Side-chain swaps in a minibinder against HapK

The target is the REDY-like protein HapK from Actinomycetota.

Target sequence: MTRVFFFNRLSEGVEGADYERWVREVDYPKARSIPSVRSYEVIRVDGPLRDSGVDYDYIEVVEIEDLDHYRSDLAALPGREEFVTELRSYVGPADAVHGTLIE

Starting binder sequence: GSEKKELTKEEKKELEELAEKVLDAIVKAKDLEKAIEALKPDVKPLSNNQSRTLIKEVNKAAFKLYGGEDEDSVMNKLDKIGNVLNKLIKKAKQ

Structure prediction before any mutation:
Amino acid sequence: MTRVFFFNRLSEGVEGADYERWVREVDYPKARSIPSVRSYEVIRVDGPLRDSGVDYDYIEVVEIEDLDHYRSDLAALPGREEFVTELRSYVGPADAVHGTLIE
Amino acid sequence: GSEKKELTKEEKKELEELAEKVLDAIVKAKDLEKAIEALKPDVKPLSNNQSRTLIKEVNKAAFKLYGGEDEDSVMNKLDKIGNVLNKLIKKAKQ
Repeated sequence: MTRVFFFNRLSEGVEGADYERWVREVDYPKARSIPSVRSYEVIRVDGPLRDSGVDYDYIEVVEIEDLDHYRSDLAALPGREEFVTELRSYVGPADAVHGTLIE
Repeated sequence: GSEKKELTKEEKKELEELAEKVLDAIVKAKDLEKAIEALKPDVKPLSNNQSRTLIKEVNKAAFKLYGGEDEDSVMNKLDKIGNVLNKLIKKAKQ
């Protein structure tokens, strides 16, 4: 099963509490309804563990069936434009990776 | 006072028009720093709520422009536009 990680920063002028409320009320229900999504979690970054210079504000962690189904489901998501535009109004674009659990 | 002021219909329309101007400038820019400096006066007077609405409107305009492309291509473009837009808002508020 594939995992996707999004490393995000709050958009300028956005309060973290406002984004977190939107996550609970809108983001979680919507993202967790995606057929290929097995789990979806948003983590507030409280700081770097060591002196690394990391400055992300939030991490999205997604467990998906596979990338092809995930991309297809996202492209076909009901209300996709509204969802993505609202998400991007809260968190700016960031780094993203996908990977496979080493068993 | 109120924590959030709702935008009037006129204010929303003005932000929609600004969003198209901002997106067009970003897409066509040969020098993004020059484009950012030119746009700062338009963004500087915006409240935080107005700036968030501007971000929403720029992304909507970008979907209109790029929405026929595959998912990764659309999102890559939105990410790049978003980085420039956040930089613009940050610099306008300095």

All structures and binding outcomes here are computed predictions, not measurements.

The first step is Asp72→Glu + Asp79→Glu. Binder Asp72 forms a salt bridge with target Arg71, while Asp79 pairs with target Arg88 and touches Pro93. Introducing the swaps leaves predicted affinity about unchanged, so the starting design remains the parent, the best design so far and the base for further swaps. Glu72 keeps its bridge and Glu79 does not, suggesting that a negative charge near Arg88 may suffice without direct pairing.

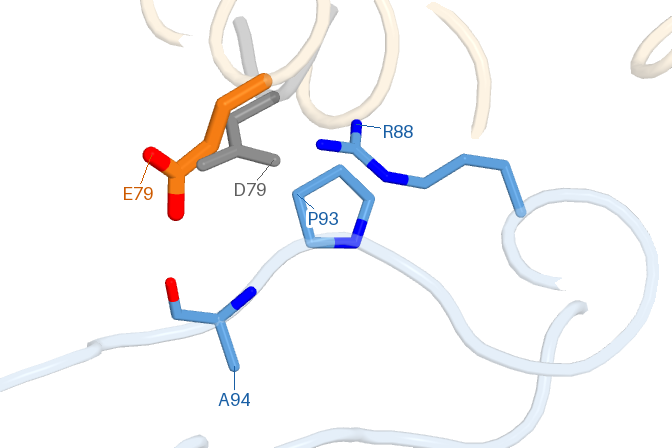
Binder Asp79→Glu, with the old side chain gray, the new one orange, and target Arg88, Pro93 and Ala94 blue. Only one of the repeated predictions is pictured each time, with dashes for its possible hydrogen bonds; the description keeps to bonds found in a majority of the models.

Next comes Ser2→Glu + Asn86→Gln. Binder Ser2 lies in a loop without steady target contact, while Asn86, on helix 4, touches target Ser11 and hydrogen-bonds to the Glu12 backbone. With these swaps, predicted affinity rises, and this becomes the parent. Gln86 keeps those contacts, adds a hydrogen bond to Ser11 and reaches target Gly92. Its extra length plausibly helps, though the two swaps are not separated.

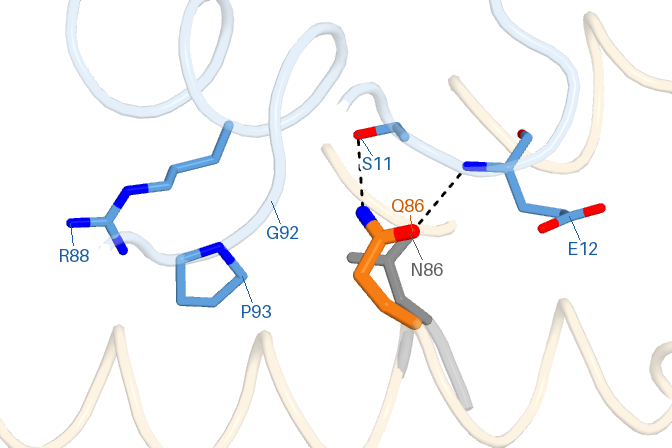
Binder Asn86→Gln beside target Ser11, Glu12 and Gly92.

Asn49→Phe + Phe63→Met alters binder helix 3, where Asn49 has no lasting target contact and Phe63 rests against target Glu81 and Val84. Binding is expected to drop sharply. Met63 keeps both neighbors, but binder Arg52 lets go of target Ser89, and binder Asn48 leaves target Gly13. Those losses may be the cost, with either swap responsible.

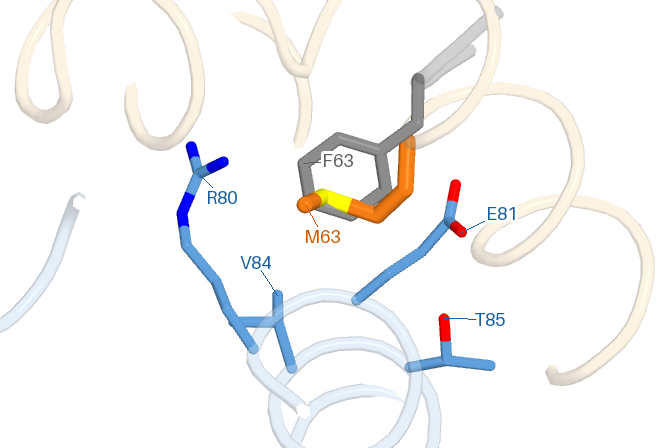
Binder Phe63→Met with target Arg80, Glu81, Val84 and Thr85.

Leu23→Phe + Ser73→Ala changes residues on binder helices 1 and 4, neither steadily touching the target. The variant's modelled grip loosens. The new residues also stay off the target, so contacts do not explain the decline.

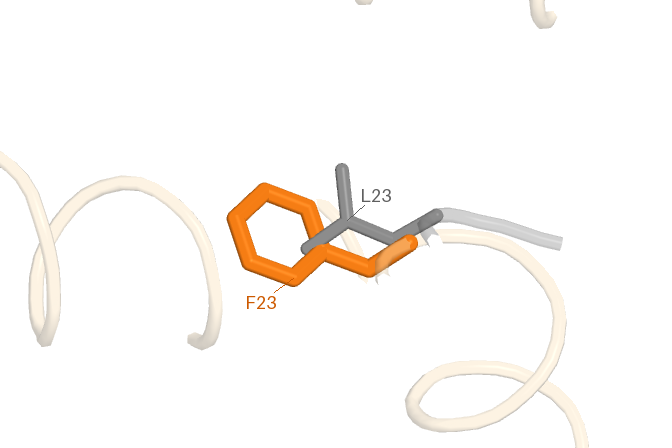
Binder Leu23→Phe, with no target residue close enough to draw.

Glu2→Lys + Asp79→Leu reverses a charge in the binder's noncontacting loop and replaces the partner of target Arg88. Grafting this onto the parent greatly loosens its predicted grip. Leu79 lies against target Pro93 and Ala94, but a hydrocarbon cannot balance arginine's charge, a likely source of the loss.

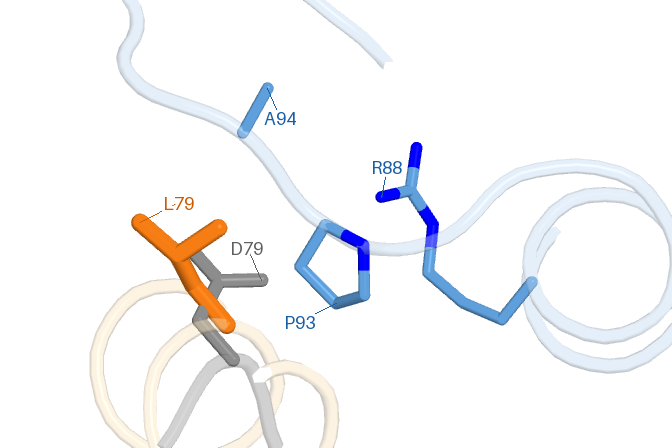
Binder Asp79→Leu near target Arg88, Pro93 and Ala94.

In Ile55→Arg + Gln86→Asp, binder Ile55 starts against target Ser89, and Gln86 bonds to target Ser11 and Glu12. Introducing the pair decreases predicted affinity. Arg55 extends to Ser11 and the Glu12 backbone, while Asp86 keeps its backbone bond but loses Ser11 and Gly92. A short acid may be a poor fit beside the acidic Glu12, though Arg55 could contribute too.

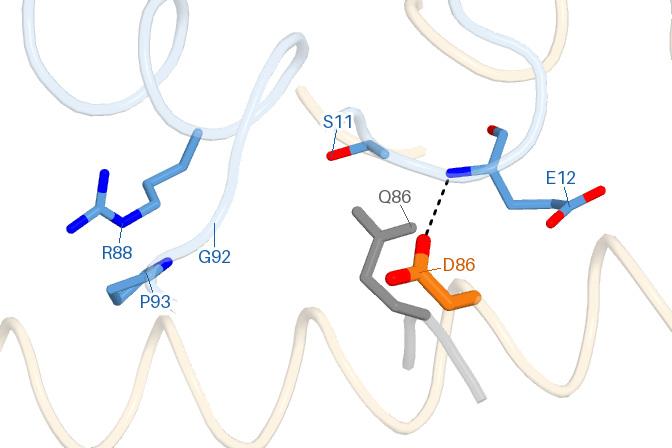
Binder Gln86→Asp near target Ser11, Glu12 and Gly92.

Glu2→Ser + Lys87→Glu involves two binder residues with no stable hold on the target. With both introduced, computed affinity holds roughly steady, and the parent stays. Neither gains a contact. Glu2 thus looks dispensable, which points toward Gln86 as the source of the earlier gain.

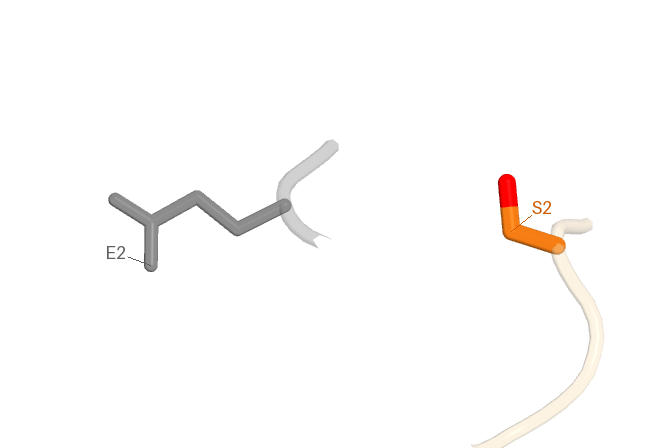
Binder Glu2→Ser, with the old binder overlaid on the new pose and no target residue nearby.

The next step is Asn59→Gln + Asp79→Met. Binder Asn59 hydrogen-bonds to target Thr85, and Asp79 bridges to target Arg88. Binding is expected to fall far below the parent's. Gln59 touches Thr85 and Arg88 without the hydrogen bond, and Met79 retains only target Pro93. Giving up two polar interactions probably outweighs the added packing.

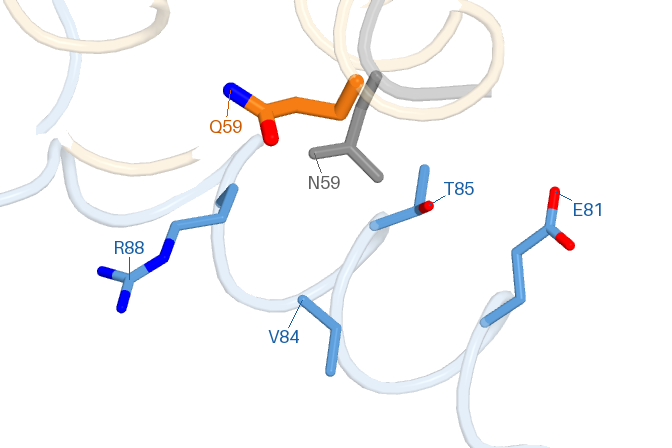
Binder Asn59→Gln with target Val84, Thr85 and Arg88.

Arg52→Lys + Glu71→Asp preserves both charges. Binder Arg52 hydrogen-bonds to target Ser89 and touches Tyr90, while binder Glu71 pairs with target Arg80 and touches Leu74. The predicted grip neither tightens nor loosens appreciably, and the parent is kept. The hydrogen bond and salt bridge survive, with Asp71 now against target Ala75, so side-chain length seems negotiable here.

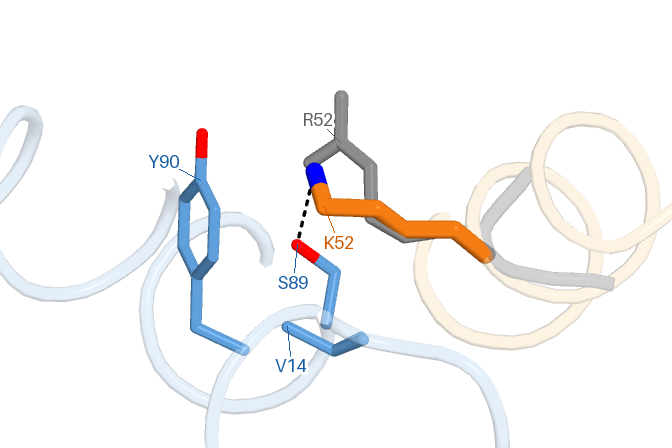
Binder Arg52→Lys beside target Val14, Ser89 and Tyr90.

Glu2→Ser + Asn83→Tyr revisits the loop and enlarges binder Asn83, which only grazes target Pro93. Grafting them on leaves the modelled grip much the same, and neither is retained. Tyr83 also just brushes Pro93, so its ring apparently finds little extra surface.

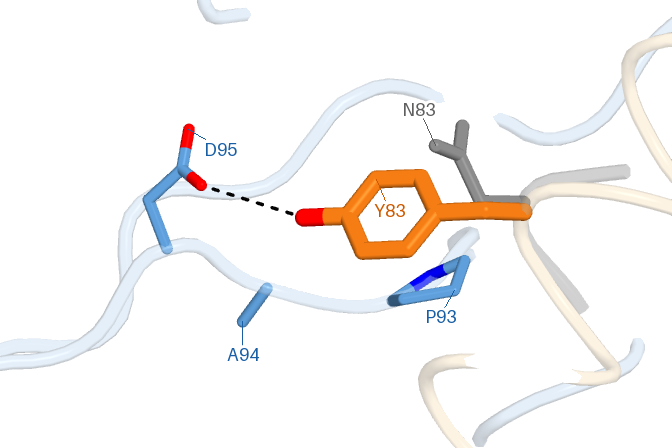
Binder Asn83→Tyr near target Pro93, Ala94 and Asp95.

Glu14→Gln + Lys28→Gly removes two charges from binder helix 1, neither in sustained contact with the target. Introducing them increases predicted affinity, making this the parent. Both positions remain off the interface. Binder Asn59 now touches target Arg88, but the contacts offer no clear explanation.

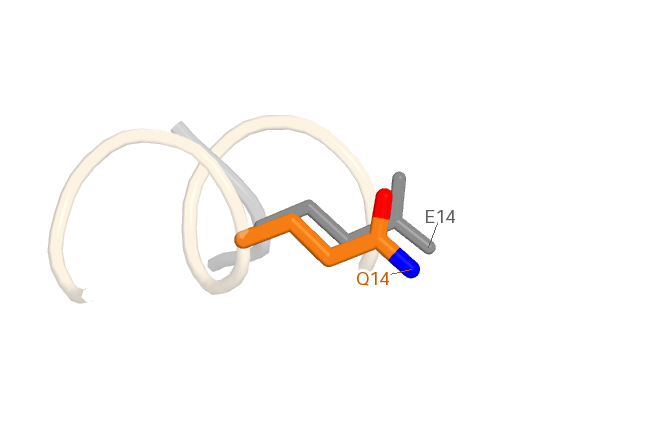
Binder Glu14→Gln, with no target residue in drawing range.

Thr53→Val + Phe63→Met pairs a noncontacting position on binder helix 3 with the ring lying on target Glu81 and Val84. With these swaps, predicted affinity rises, and both join the parent. Met63 adds target Arg80 to its neighbors, binder Lys56 gains a salt bridge to target Glu82, and binder Lys60 touches Glu81. The helix may sit better against this acidic patch. Since Met63 fared badly alongside Phe49, methionine alone cannot take the credit.

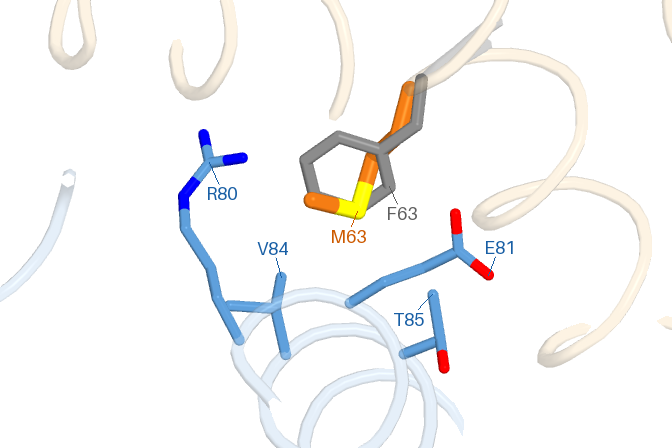
Binder Phe63→Met beside target Arg80, Glu81 and Val84.

In Lys56→Arg + Leu78→Trp, binder Lys56 starts paired with target Glu82, and Leu78 rests on target Arg88. Binding is expected to decrease steeply. Arg56 switches its bridge to target Glu86, and Trp78 spreads over target Val84, Thr85 and Arg88. Binder Asn59, Lys60 and Met63 each lose a contact, hinting that the added bulk disturbs their fit.

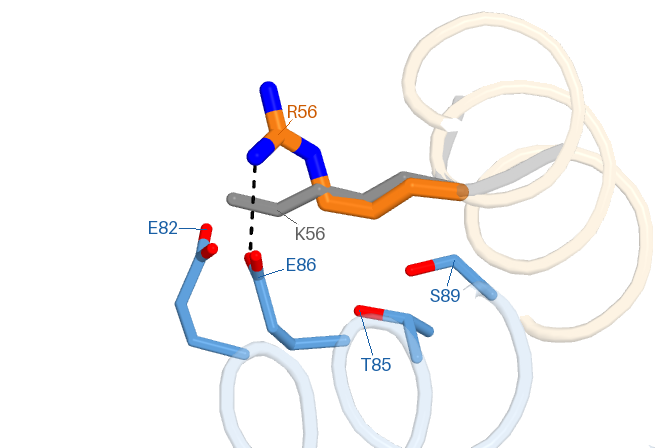
Binder Lys56→Arg with target Glu82, Thr85 and Glu86.

Ile55→Leu + Glu71→Phe replaces a binder contact with target Ser89 and the acid that meets target Leu74, Ala75 and Arg80. The predicted grip loosens greatly. Leu55 still touches Ser89, while Phe71 lies against Leu74 and Arg80 with no salt bridge. Binder Lys60 also loses its bridge to target Glu82. Lost charge pairing is the likely cost.

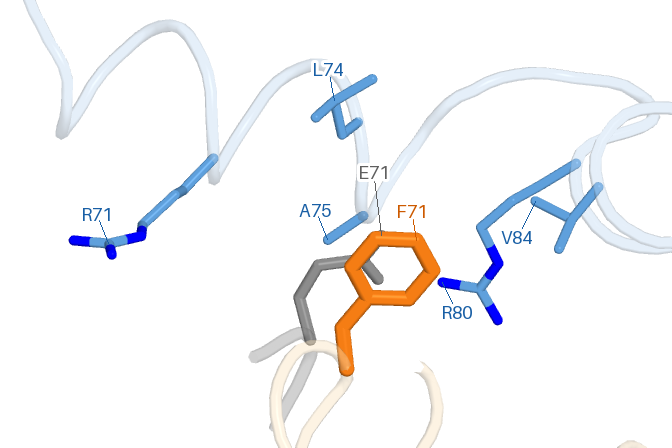
Binder Glu71→Phe near target Leu74, Ala75 and Arg80.

Glu71→Lys + Lys90→Arg changes that same partner of target Arg80, plus a binder lysine touching target Glu12. Grafting these onto the parent severely weakens its computed grip. Arg90 keeps its contact, but Lys71 puts a positive charge close to Arg80, and binder Met63 loses target Arg80 and Val84. Repulsion is a plausible cause.

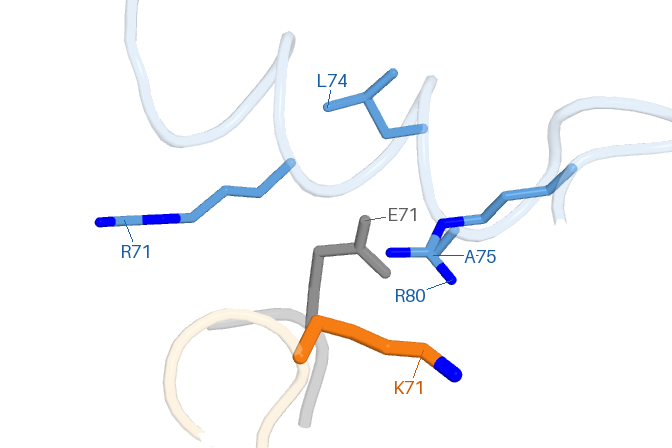
Binder Glu71→Lys with target Arg71, Leu74 and Arg80.

In Lys64→His + Leu78→Gln, binder Lys64 scarcely reaches target Glu81, while Leu78 leans on target Arg88. With the pair introduced, predicted affinity falls sharply. His64 hydrogen-bonds to Glu81 and Gln78 still meets Arg88, but binder Lys60 loses target Glu82 and Thr85. Those losses may matter, and polar glutamine may suit the arginine's hydrocarbon stem less well than leucine.

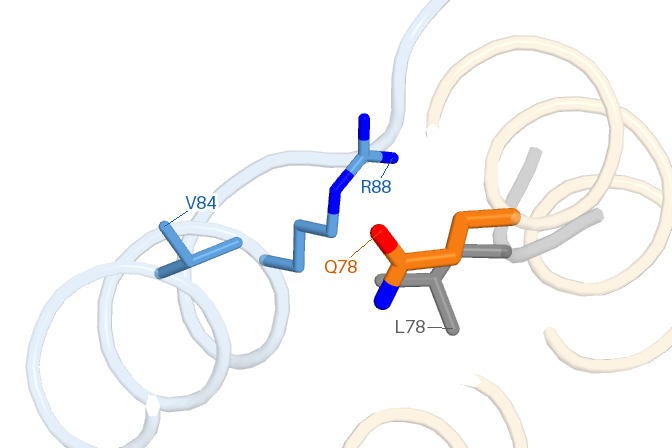
Binder Leu78→Gln beside target Val84 and Arg88.

Lys60→Arg + Asp79→Phe changes the binder lysine contacting target Glu81, Glu82 and Thr85, along with the acid facing target Arg88. Binding is expected to decrease. Arg60 bridges both glutamates, while Phe79 touches target Pro93 and Ala94, and binder Leu78 slips off Arg88. The extra bridge seemingly cannot repay the loss of the acid.

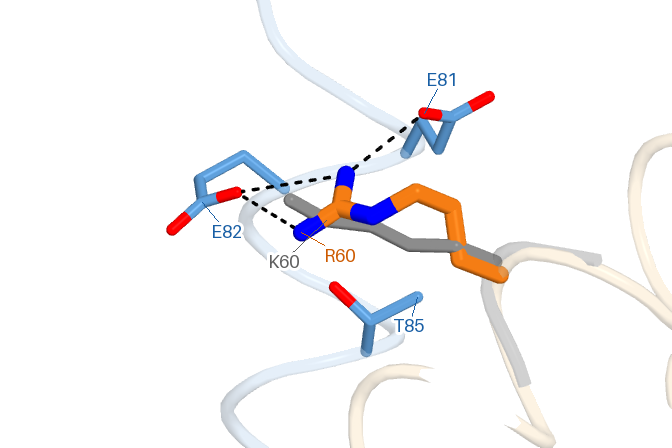
Binder Lys60→Arg near target Glu81, Glu82 and Thr85.

Leu78→His + Gln86→Lys replaces the binder's leucine on target Arg88 and its hydrogen-bond partner for target Ser11 and Glu12. The variant's predicted grip loosens greatly. It cannot be placed reliably on the target, so there are no trustworthy contacts to explain why.

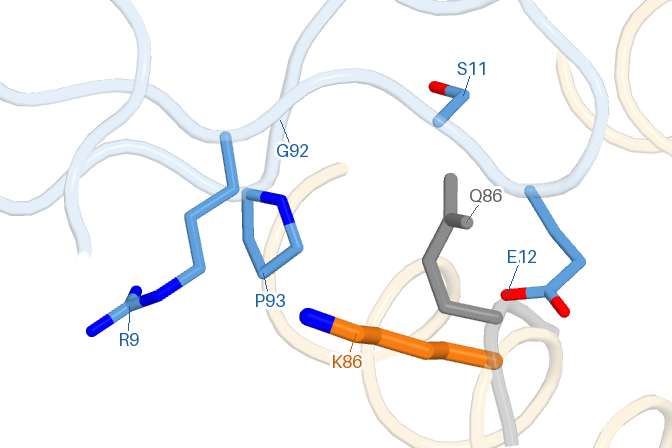
Binder Gln86→Lys with target Arg9, Ser11 and Glu12.

The best design carries Ser2→Glu + Glu14→Gln + Lys28→Gly + Thr53→Val + Phe63→Met + Asn86→Gln. It is predicted to bind far better than the starting design, with a confidently modelled interface.

Final binder sequence: GEEKKELTKEEKKQLEELAEKVLDAIVGAKDLEKAIEALKPDVKPLSNNQSRVLIKEVNKAAMKLYGGEDEDSVMNKLDKIGNVLQKLIKKAKQ

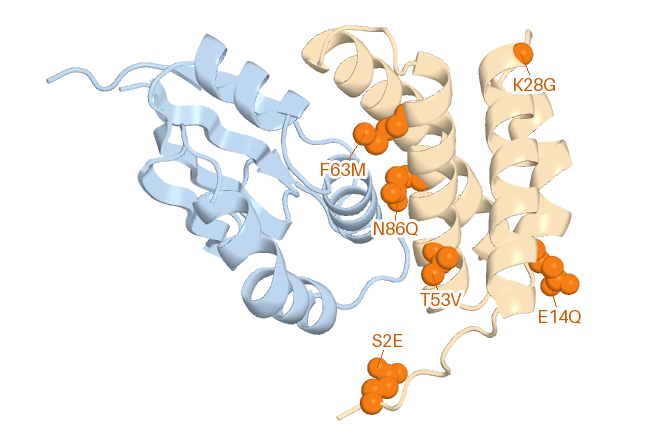
The final complex, with the target pale blue, the binder pale orange and side chains that differ from the start as orange spheres.

The predictions favor a binder whose helices 3 and 4 complement HapK's charges. On helix 4, that means acids at positions 71, 72 and 79, facing target Arg80, Arg71 and Arg88 respectively, with either Asp or Glu apparently tolerated. On helix 3, Lys56 and Lys60 meet target Glu82, and Arg or Lys at 52 hydrogen-bonds to target Ser89. The favored design also has Gln86 reaching both target Ser11 and the Glu12 backbone, Asn59 against target Thr85, and moderately sized hydrophobic residues, with Met63 and Met75 on target Val84 and Leu78 on Arg88.

The predictions disfavor designs with a hydrophobic residue at binder position 79, an aromatic or positive one at 71, a charged one at 86, or a bulky or polar one at 78. Because the swaps all come in pairs, these preferences remain inferences, best supported where different swaps at one position agree.